# Substitutions in a nanobody against a nucleotidyltransferase family protein

The starting design was a 115-residue nanobody that sat against a short helical stretch and nearby loops of a nucleotidyltransferase family protein from Eubacteriales. Nothing was measured: all structures and effects on binding were computed.

Target sequence: MSRLGGVILAAGLSSRMKQFKPLMMIDGKSMIRHVIDLMCGAGAETIVVVTGHNRARIEAHLADAGVLFAFNPDYAHTQQLESLRIGLSALHGHADRILISPADVPLVSPQTVRDLLALSGDFVRPMYHAEAGHPVILDASFIPMLMTYDGPGGLRGAVESSGCILTELDVADRGTVLDNDTPEDFERLRRFFACSNAESER

Starting nanobody: QVQLVESGGGLVQAGGSLRLSCAASGFTVSEYAMAWYRQAPGKEREWVAAIDGNVNLTKYADSVKGRFTISRDNAKNTVYLQMNSLKPEDTAVYYCYVKLVHKYWGQGTQVTVSA

Modelled complex:
């Protein structure tokens, strides 16, 4: 049986927000907790949270979460691919497939993740109205390429230049593309959550 | 100090084989992902193959898959590239690569495949 792991990218500075994004709350639960719960519900056995900015706050908040932490000491000066490399290194072959998500995309539906996991490929991603979303799934066999890629474009560049098998799934789940970079984004997330609950109660 | 020294290049006829070696010093090859890149005249350097540092997962560029094999010998602190069924388009300088805190490249070894 294939082992599933997770990497959550939480090293960013939150420079466009006055609050520290991963710990902002929706329905009494932090954004990063929403992401962890999604990965756990999908069957992830090992989850690594890659920290940087406000490391001590994240680690204290998640002390009971049963996740591993990996620190990017160069978080202020490095791109997201470097944080991903640190998270993948911390998994140390504990997973055959890896869910990858930023900490600021908290409202992806569990069904979307199950649908993504049903697909094969070196790299699997959701597409919402032609926009690539999260989480993405990485086959562990792609890790050697990612760890040694020295070209432009970060993860996207590595995928496009490597001859990897890229699998895309058109989804109706807007949660795959709703991140939290600005106060307007946060209000959009809150409205999305509220509308989703109102629809299910009807 | 970190060094990567490639050897094993040369002139070979199409269909032939070569084995490249990358002898490493200043770090332990089994702890880091390592790769081979190549650069043909007038072209940009391209990734060829890589091996994971902690487990023996390997990955290959489509152009070499099935013909090239990357491996390592931890006792000799050396990474290898076995190149079989060589084609003229494999002609390039081959470089060994590792990223620790910094990026490190070897000096390169020339592989020339004649028709």
């Amino acid at each position: 049986m294939s082992r599933l792991g997770g990497v959550i990218l939480a090293a960013g500075l939150s420079s466009r927000m006055k609050q520290f994004k991963p710990l902002m709350m929706i329905d009494g639960k932090s954004m990063i907790r929403h992401v962890i719960d999604l990965m756990c519900g999908a069957g992830a056995e090992t989850i690594v949270v890659v920290t940087g900015h406000n490391r001590a706050r994240i680690e204290a908040h998640l002390a009971d979460a049963g996740v591993l932490f990996a620190f990017n000491p160069d978080y202020a000066h490095t791109q997201q691919l470097e944080s991903l490399r640190i998270g993948l290194s911390a998994l140390h072959g504990h997973a055959d497939r890896i869910l990858i998500s930023p900490a600021d995309v908290p409202l992806v539906s569990p069904q979307t993740v199950r649908d993504l996991l049903a697909l094969s490929g070196d790299f699997v991603r959701p597409m919402y109205h032609a926009e690539a979303g999260h989480p993405v799934i990485l086959d562990a066999s792609f890790i050697p390429m990612l760890m040694t890629y020295d070209g432009p474009g970060g993860l996207r560049g590595a995928v496009e230049s490597s001859g990897c098998i890229l699998t895309e799934l058109d989804v109706a789940d807007r949660g795959t593309v709703l991140d939290n970079d600005t106060p307007e984004d946060f209000e959009r997330l809150r409205r999305f959550f509220a509308c989703s609950n109102a629809e299910s109660e009807r | 100090q970190v060094q990567l020294v490639e050897s094993g290049g040369g002139l070979v006829q199409a269909g032939g084989s070569l084995r490249l070696s990358c002898a490493a010093s200043g770090f332990t090859v089994s702890e880091y992902a390592m790769a081979w890149y190549r650069q043909a005249p007038g072209k940009e350097r391209e990734w060829v193959a890589a091996i994971d540092g902690n487990v023996n997962l390997t990955k290959y560029a489509d152009s070499v898959k099935g013909r090239f094999t990357i491996s390592r010998d931890n006792a000799k602190n050396t990474v290898y590239l076995q190149m079989n069924s060589l084609k003229p388009e494999d002609t390039a300088v081959y470089y060994c690569y590792v990223k620790l805190v910094h990026k490190y490249w070897g000096q390169g070894t020339q592989v020339t495949v004649s028709a």

Numbering runs sequentially along each chain, without an antibody scheme. The binder's Ala33 and Ala35 (CDR1), Trp47 (framework), and Ala50 and Leu57 (CDR2) covered the helical stretch from target Ala140 to Thr148. Binder Tyr37, Tyr97, Lys103 and Trp105 gathered around target Asp150. Binder Lys59, Lys99 and Lys103 formed salt bridges with target Asp122, Glu82 and Asp150, respectively.

Each variant was built on, and compared with, the best design so far, called the template.

## Val55 to Leu and Thr58 to Tyr

Changing Val55 to Leu and Thr58 to Tyr in CDR2 was predicted to weaken binding. The longer leucine rested against target His92 and Gly93, where valine had only grazed Gly93, while position 58 stayed marginal. Binder Asn54 lost its hydrogen bond to His92, but these contacts did not establish a cause.

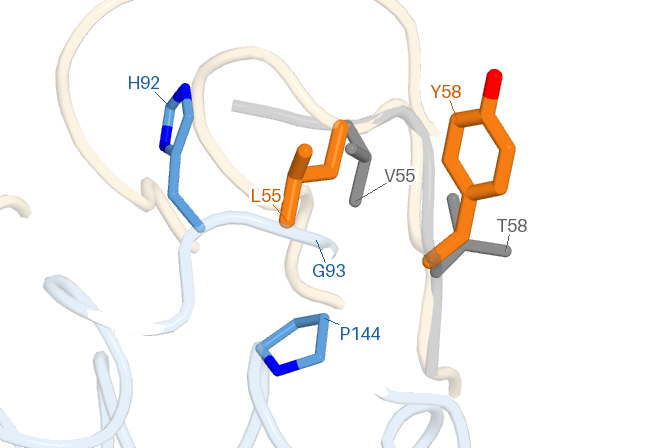
Val55 to Leu and Thr58 to Tyr near target His92, Gly93 and Pro144, with old side chains gray, new ones orange and target residues blue. Only one of the repeated predictions is pictured each time, with dashes for its possible hydrogen bonds; some don't hold up in repeat predictions, and the text doesn't count them.

## Asp52 to Tyr and Tyr97 to Phe

Asp52 to Tyr in CDR2, with Tyr97 to Phe in CDR3, was predicted to weaken binding greatly. No reliable pose emerged. Asp52 had skimmed target Ile143 and Pro144, where a ring may not have fitted, and Tyr97, which had lain against target Thr148 and Asp150, lost its hydroxyl. Either could have been responsible.

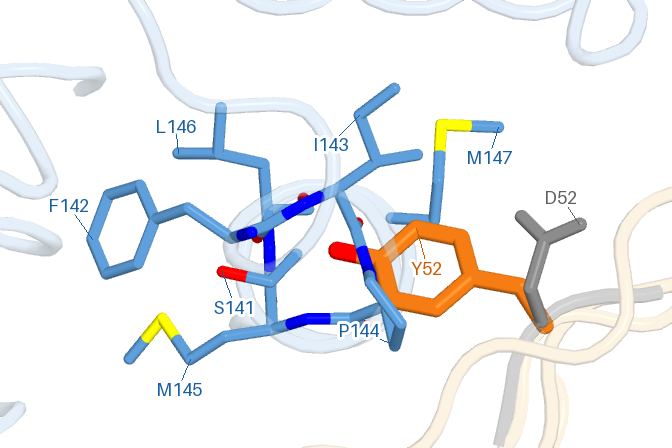
Asp52 to Tyr, laid onto the template's pose beside target residues Ser141 to Met147.

## Asn54 to Ser and Tyr97 to His

Pairing Asn54 to Ser in CDR2 with Tyr97 to His was predicted to weaken binding sharply. Both side chains shrank, one facing target His92 and the other Thr148 and Asp150. The nanobody could not be placed with confidence, so their new contacts were unknown.

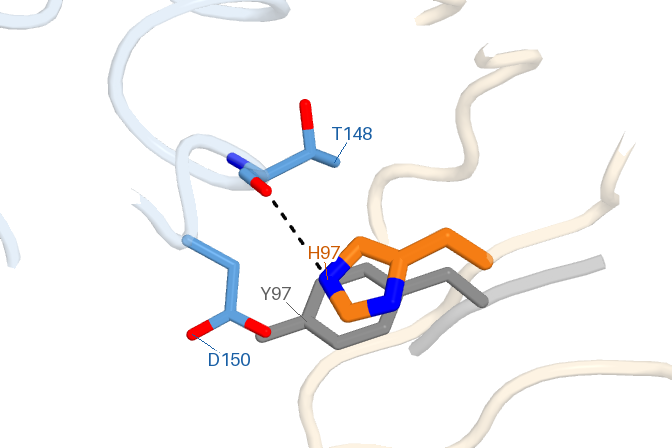
Tyr97 to His beside target Thr148 and Asp150.

## Asn54 to Pro and Lys99 to Leu

Asn54 to Pro, together with Lys99 to Leu in CDR3, was predicted to strengthen binding. Proline stayed against target His92 without the hydrogen bond, and position 99 traded its salt bridge with target Glu82 for packing against Arg85. Binder Lys59 also gained contact with target Phe142. A stiffer CDR2 or added nonpolar contact may have outweighed the polar losses. Both substitutions entered the template.

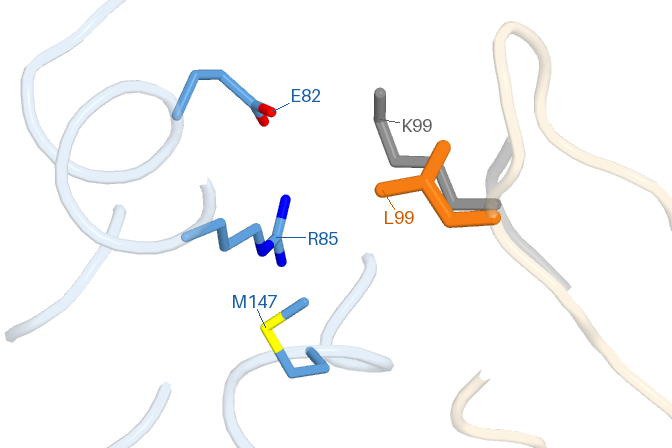
Lys99 to Leu near target Glu82, Arg85 and Met147.

## Ala35 to Gly

On its own, Ala35 to Gly was predicted to weaken binding severely. Alanine's methyl group had pressed against target Thr148, and without it no dependable pose was found. Glycine may have left a cavity or loosened the binder's backbone.

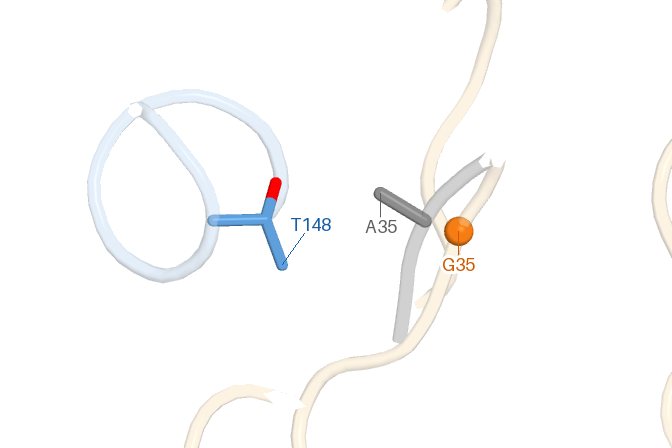
Ala35 to Gly, laid onto the template's pose beside target Thr148.

## Leu57 to Asn and Lys103 to Ser

The variant carrying Leu57 to Asn and, in CDR3, Lys103 to Ser was predicted to weaken binding. Polar asparagine hardly reached target Ala140 and Pro144, the nonpolar patch leucine had covered. Serine offered target Asp150 a hydrogen bond in place of lysine's packing and salt bridge. Binder Val55 gained contact with target His92, but binder Ala50 lost its packing on Thr148. Either substitution could explain the decline.

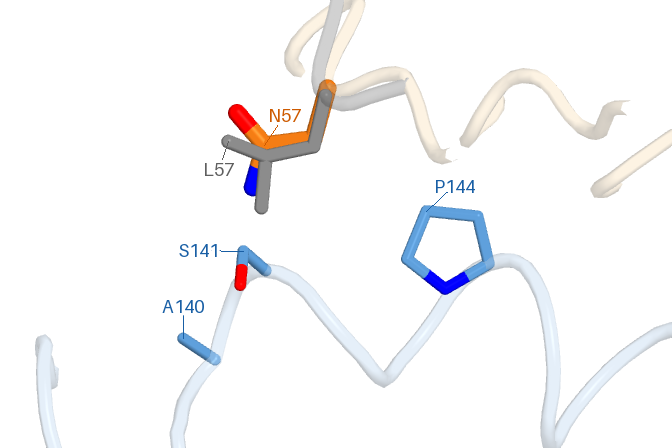
Leu57 to Asn near target Ala140, Ser141 and Pro144.

## Val55 to Thr and Leu99 to Pro

Together, Val55 to Thr and Leu99 to Pro were predicted to strengthen binding. Threonine only brushed target Gly93, while position 99 shifted its contact from target Arg85 to Thr148. Binder Asp52 and Lys59 gained packing against target Ile143 and Pro144, respectively, suggesting a closer fit along the helical stretch. Neither substitution was tested alone, and both were carried forward.

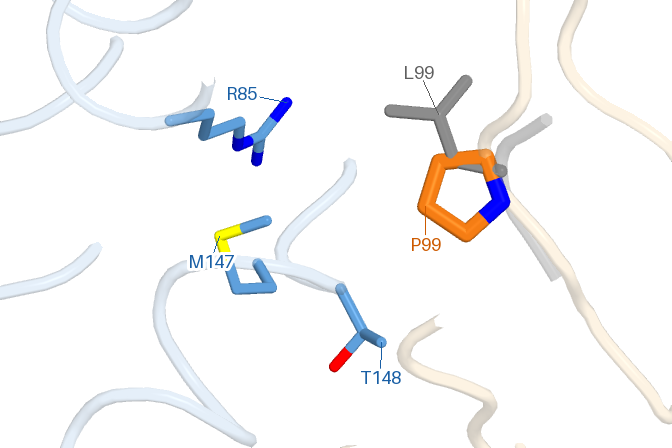
Leu99 to Pro near target Arg85, Met147 and Thr148.

## Ala33 to Tyr and Tyr97 to Arg

Combining Ala33 to Tyr with Tyr97 to Arg was predicted to weaken binding greatly, and left no credible pose. Tyrosine may have crowded target Met147, where alanine had fitted, or flexible, charged arginine may have been a poor replacement for the ring against target Thr148 and Asp150.

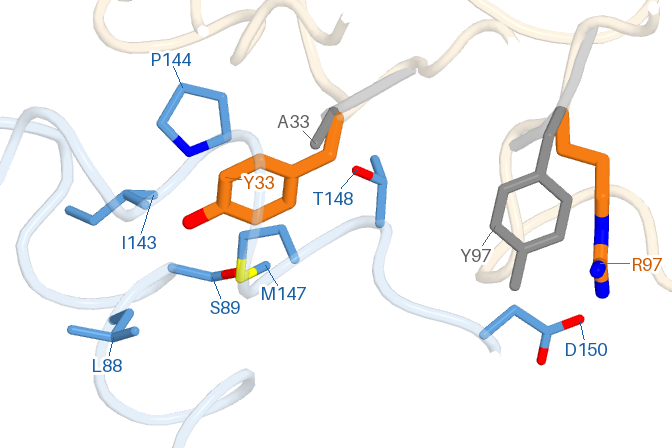
Ala33 to Tyr and Tyr97 to Arg, laid onto the template's pose near target Met147, Thr148 and Asp150.

## Lys103 to Glu

The single substitution Lys103 to Glu was predicted to weaken binding sharply. Lysine had lain along target Asp150 and paired with its negative charge. Glutamate put another negative charge there, probably turning attraction into repulsion.

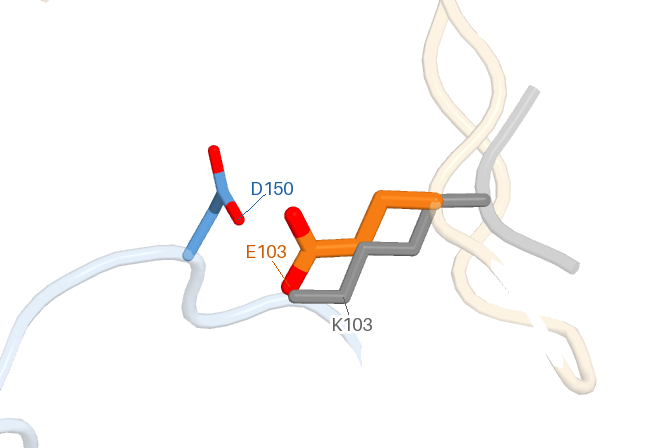
Lys103 to Glu beside target Asp150.

## Thr58 to Trp and Tyr97 to His

Thr58 to Trp with Tyr97 to His was predicted to weaken binding. Despite its size, tryptophan scarcely met target Ser141 and Pro144, much like threonine. Histidine's smaller ring kept only faint contact with target Thr148 and Asp150, and binder Lys59 lost its salt bridge to target Asp122. Both losses may have contributed.

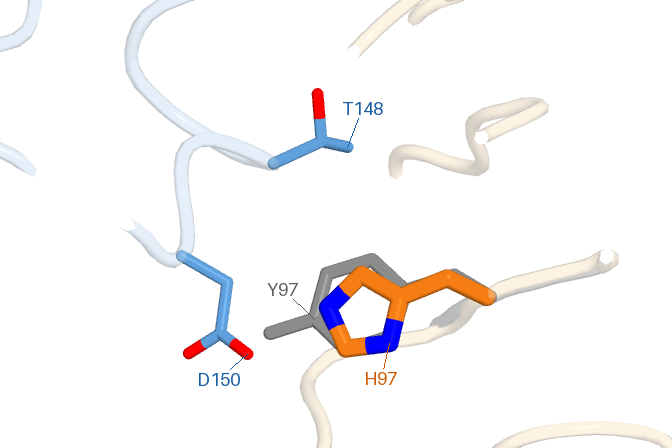
Tyr97 to His near target Thr148 and Asp150.

## Tyr97 to Trp

Changing only Tyr97 to Trp was predicted to weaken binding severely. Tryptophan still lay against target Thr148 and Asp150, but binder Pro99 lost its packing on Thr148, and binder Lys103 and Trp105 lost theirs on Asp150. The larger ring apparently kept its place at its neighbours' expense.

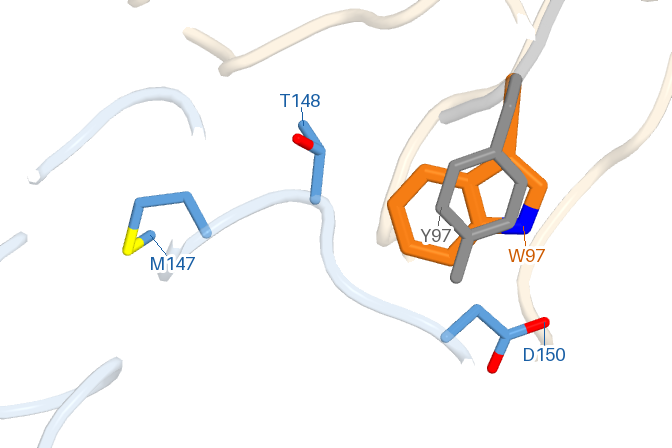
Tyr97 to Trp beside target Met147, Thr148 and Asp150.

## Lys59 to Arg

In CDR2, Lys59 to Arg was predicted to strengthen binding. Arginine preserved the salt bridge to target Asp122 and the contact with Pro144, while adding packing against Phe142 and hydrogen bonds to the backbone of Ser141 and Gly163. Its broad guanidinium group can donate hydrogen bonds to several partners at once, which likely explained the gain. This variant became the template.

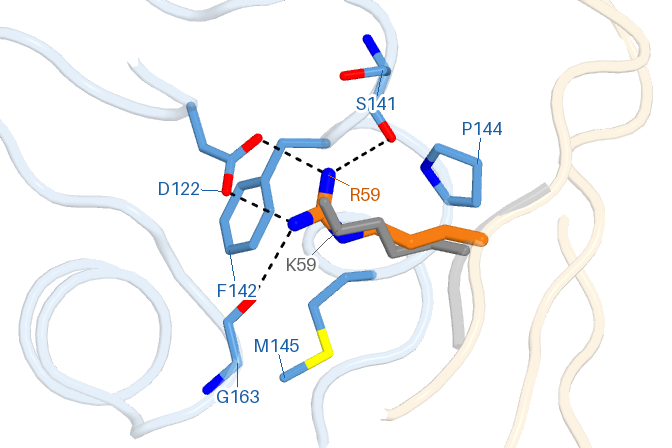
Lys59 to Arg among target Asp122, Ser141, Phe142, Pro144 and Gly163.

## Arg59 to Leu and Lys103 to Tyr

Arg59 to Leu plus Lys103 to Tyr was predicted to weaken binding greatly. No trustworthy pose remained, plausibly because target Asp122 and Asp150 both lost their positively charged partners.

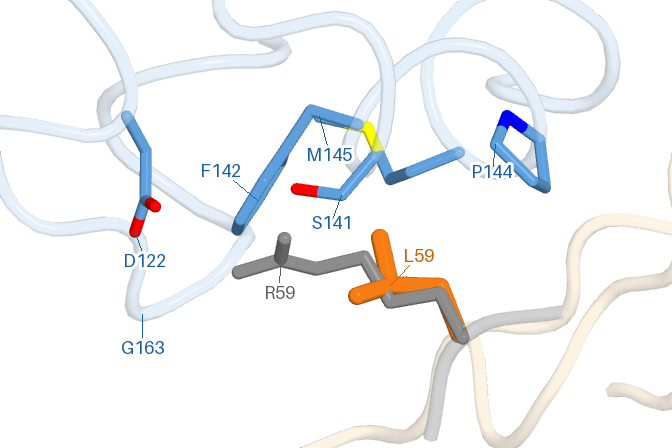
Arg59 to Leu near target Asp122, Ser141, Phe142, Pro144 and Gly163.

## Ala35 to Ser and Leu57 to Pro

Introducing Ala35 to Ser and Leu57 to Pro was predicted to weaken binding sharply, leaving the pose unresolved. Serine's hydroxyl may have fitted poorly against target Thr148. Proline may have distorted the binder's backbone or uncovered target Ala140 and Pro144.

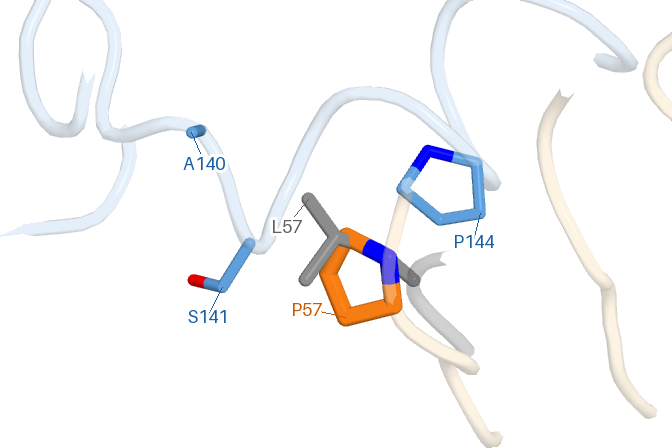
Leu57 to Pro, laid onto the template's pose near target Ala140, Ser141 and Pro144.

## Arg59 to Gly

By itself, Arg59 to Gly was predicted to weaken binding. The salt bridge to target Asp122, the backbone hydrogen bonds and the packing all disappeared, leaving a glancing contact with target Pro144. A pose survived, suggesting that arginine reinforced an interface that could form without it.

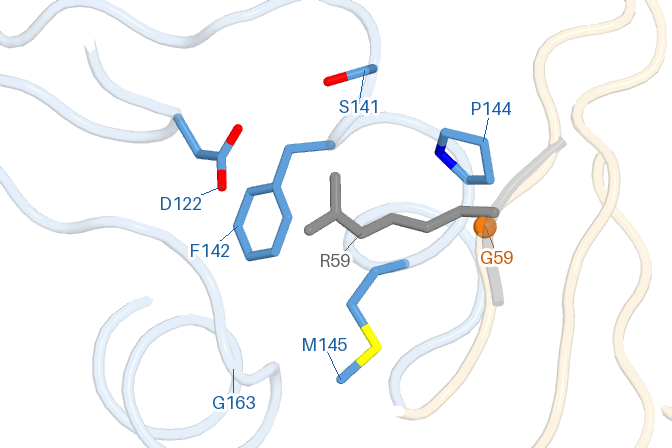
Arg59 to Gly near target Asp122, Ser141, Phe142, Pro144 and Gly163.

## Tyr97 to Lys

Tyr97 to Lys was predicted to weaken binding severely, and the nanobody had no reliable placement. Although lysine could in principle pair with target Asp150, charge apparently could not replace tyrosine's flat ring against that residue and Thr148.

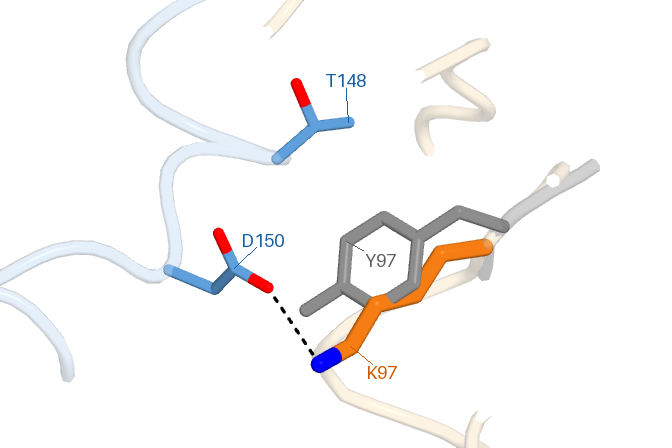
Tyr97 to Lys beside target Thr148 and Asp150.

## The resulting design

The best design combined Asn54 to Pro, Val55 to Thr, Lys59 to Arg and Lys99 to Pro, the last by way of leucine. Together these were predicted to strengthen binding greatly over the start, with a confidently modelled interface.

Final nanobody: QVQLVESGGGLVQAGGSLRLSCAASGFTVSEYAMAWYRQAPGKEREWVAAIDGPTNLTRYADSVKGRFTISRDNAKNTVYLQMNSLKPEDTAVYYCYVPLVHKYWGQGTQVTVSA

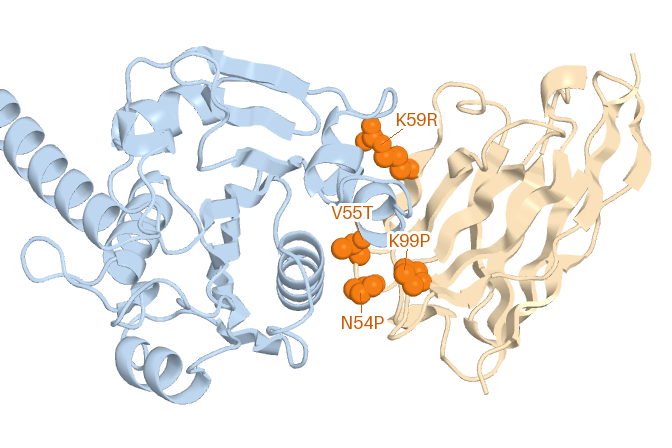
The whole final complex, with the target pale blue, the binder pale orange and side chains that differ from the start as orange spheres.

## What this target wants from a binder

The predictions favored a close, largely nonpolar fit over the target's helical stretch: binder Ala35 against Thr148, Ala33 against Met147 and Leu57 across Ala140 and Pro144. Of these, only position 35 was varied alone. Binder Tyr37, Trp47, Ala50 and Trp105 also lined the interface but were never changed.

They also favored positive partners for the target's aspartates, with binder Lys103 at Asp150 and, at Asp122, Arg59 in preference to lysine. At binder position 97 they favored tyrosine, since every variant replacing it fared worse. Pro54, Thr55 and Pro99 belonged to favorable pairs, so their individual worth remained uncertain.

The predictions argued against glycine at binder positions 35 or 59, a negative charge at 103, and tryptophan or lysine at 97. Large aromatic side chains at 58 added no packing and appeared only in variants predicted to bind more weakly.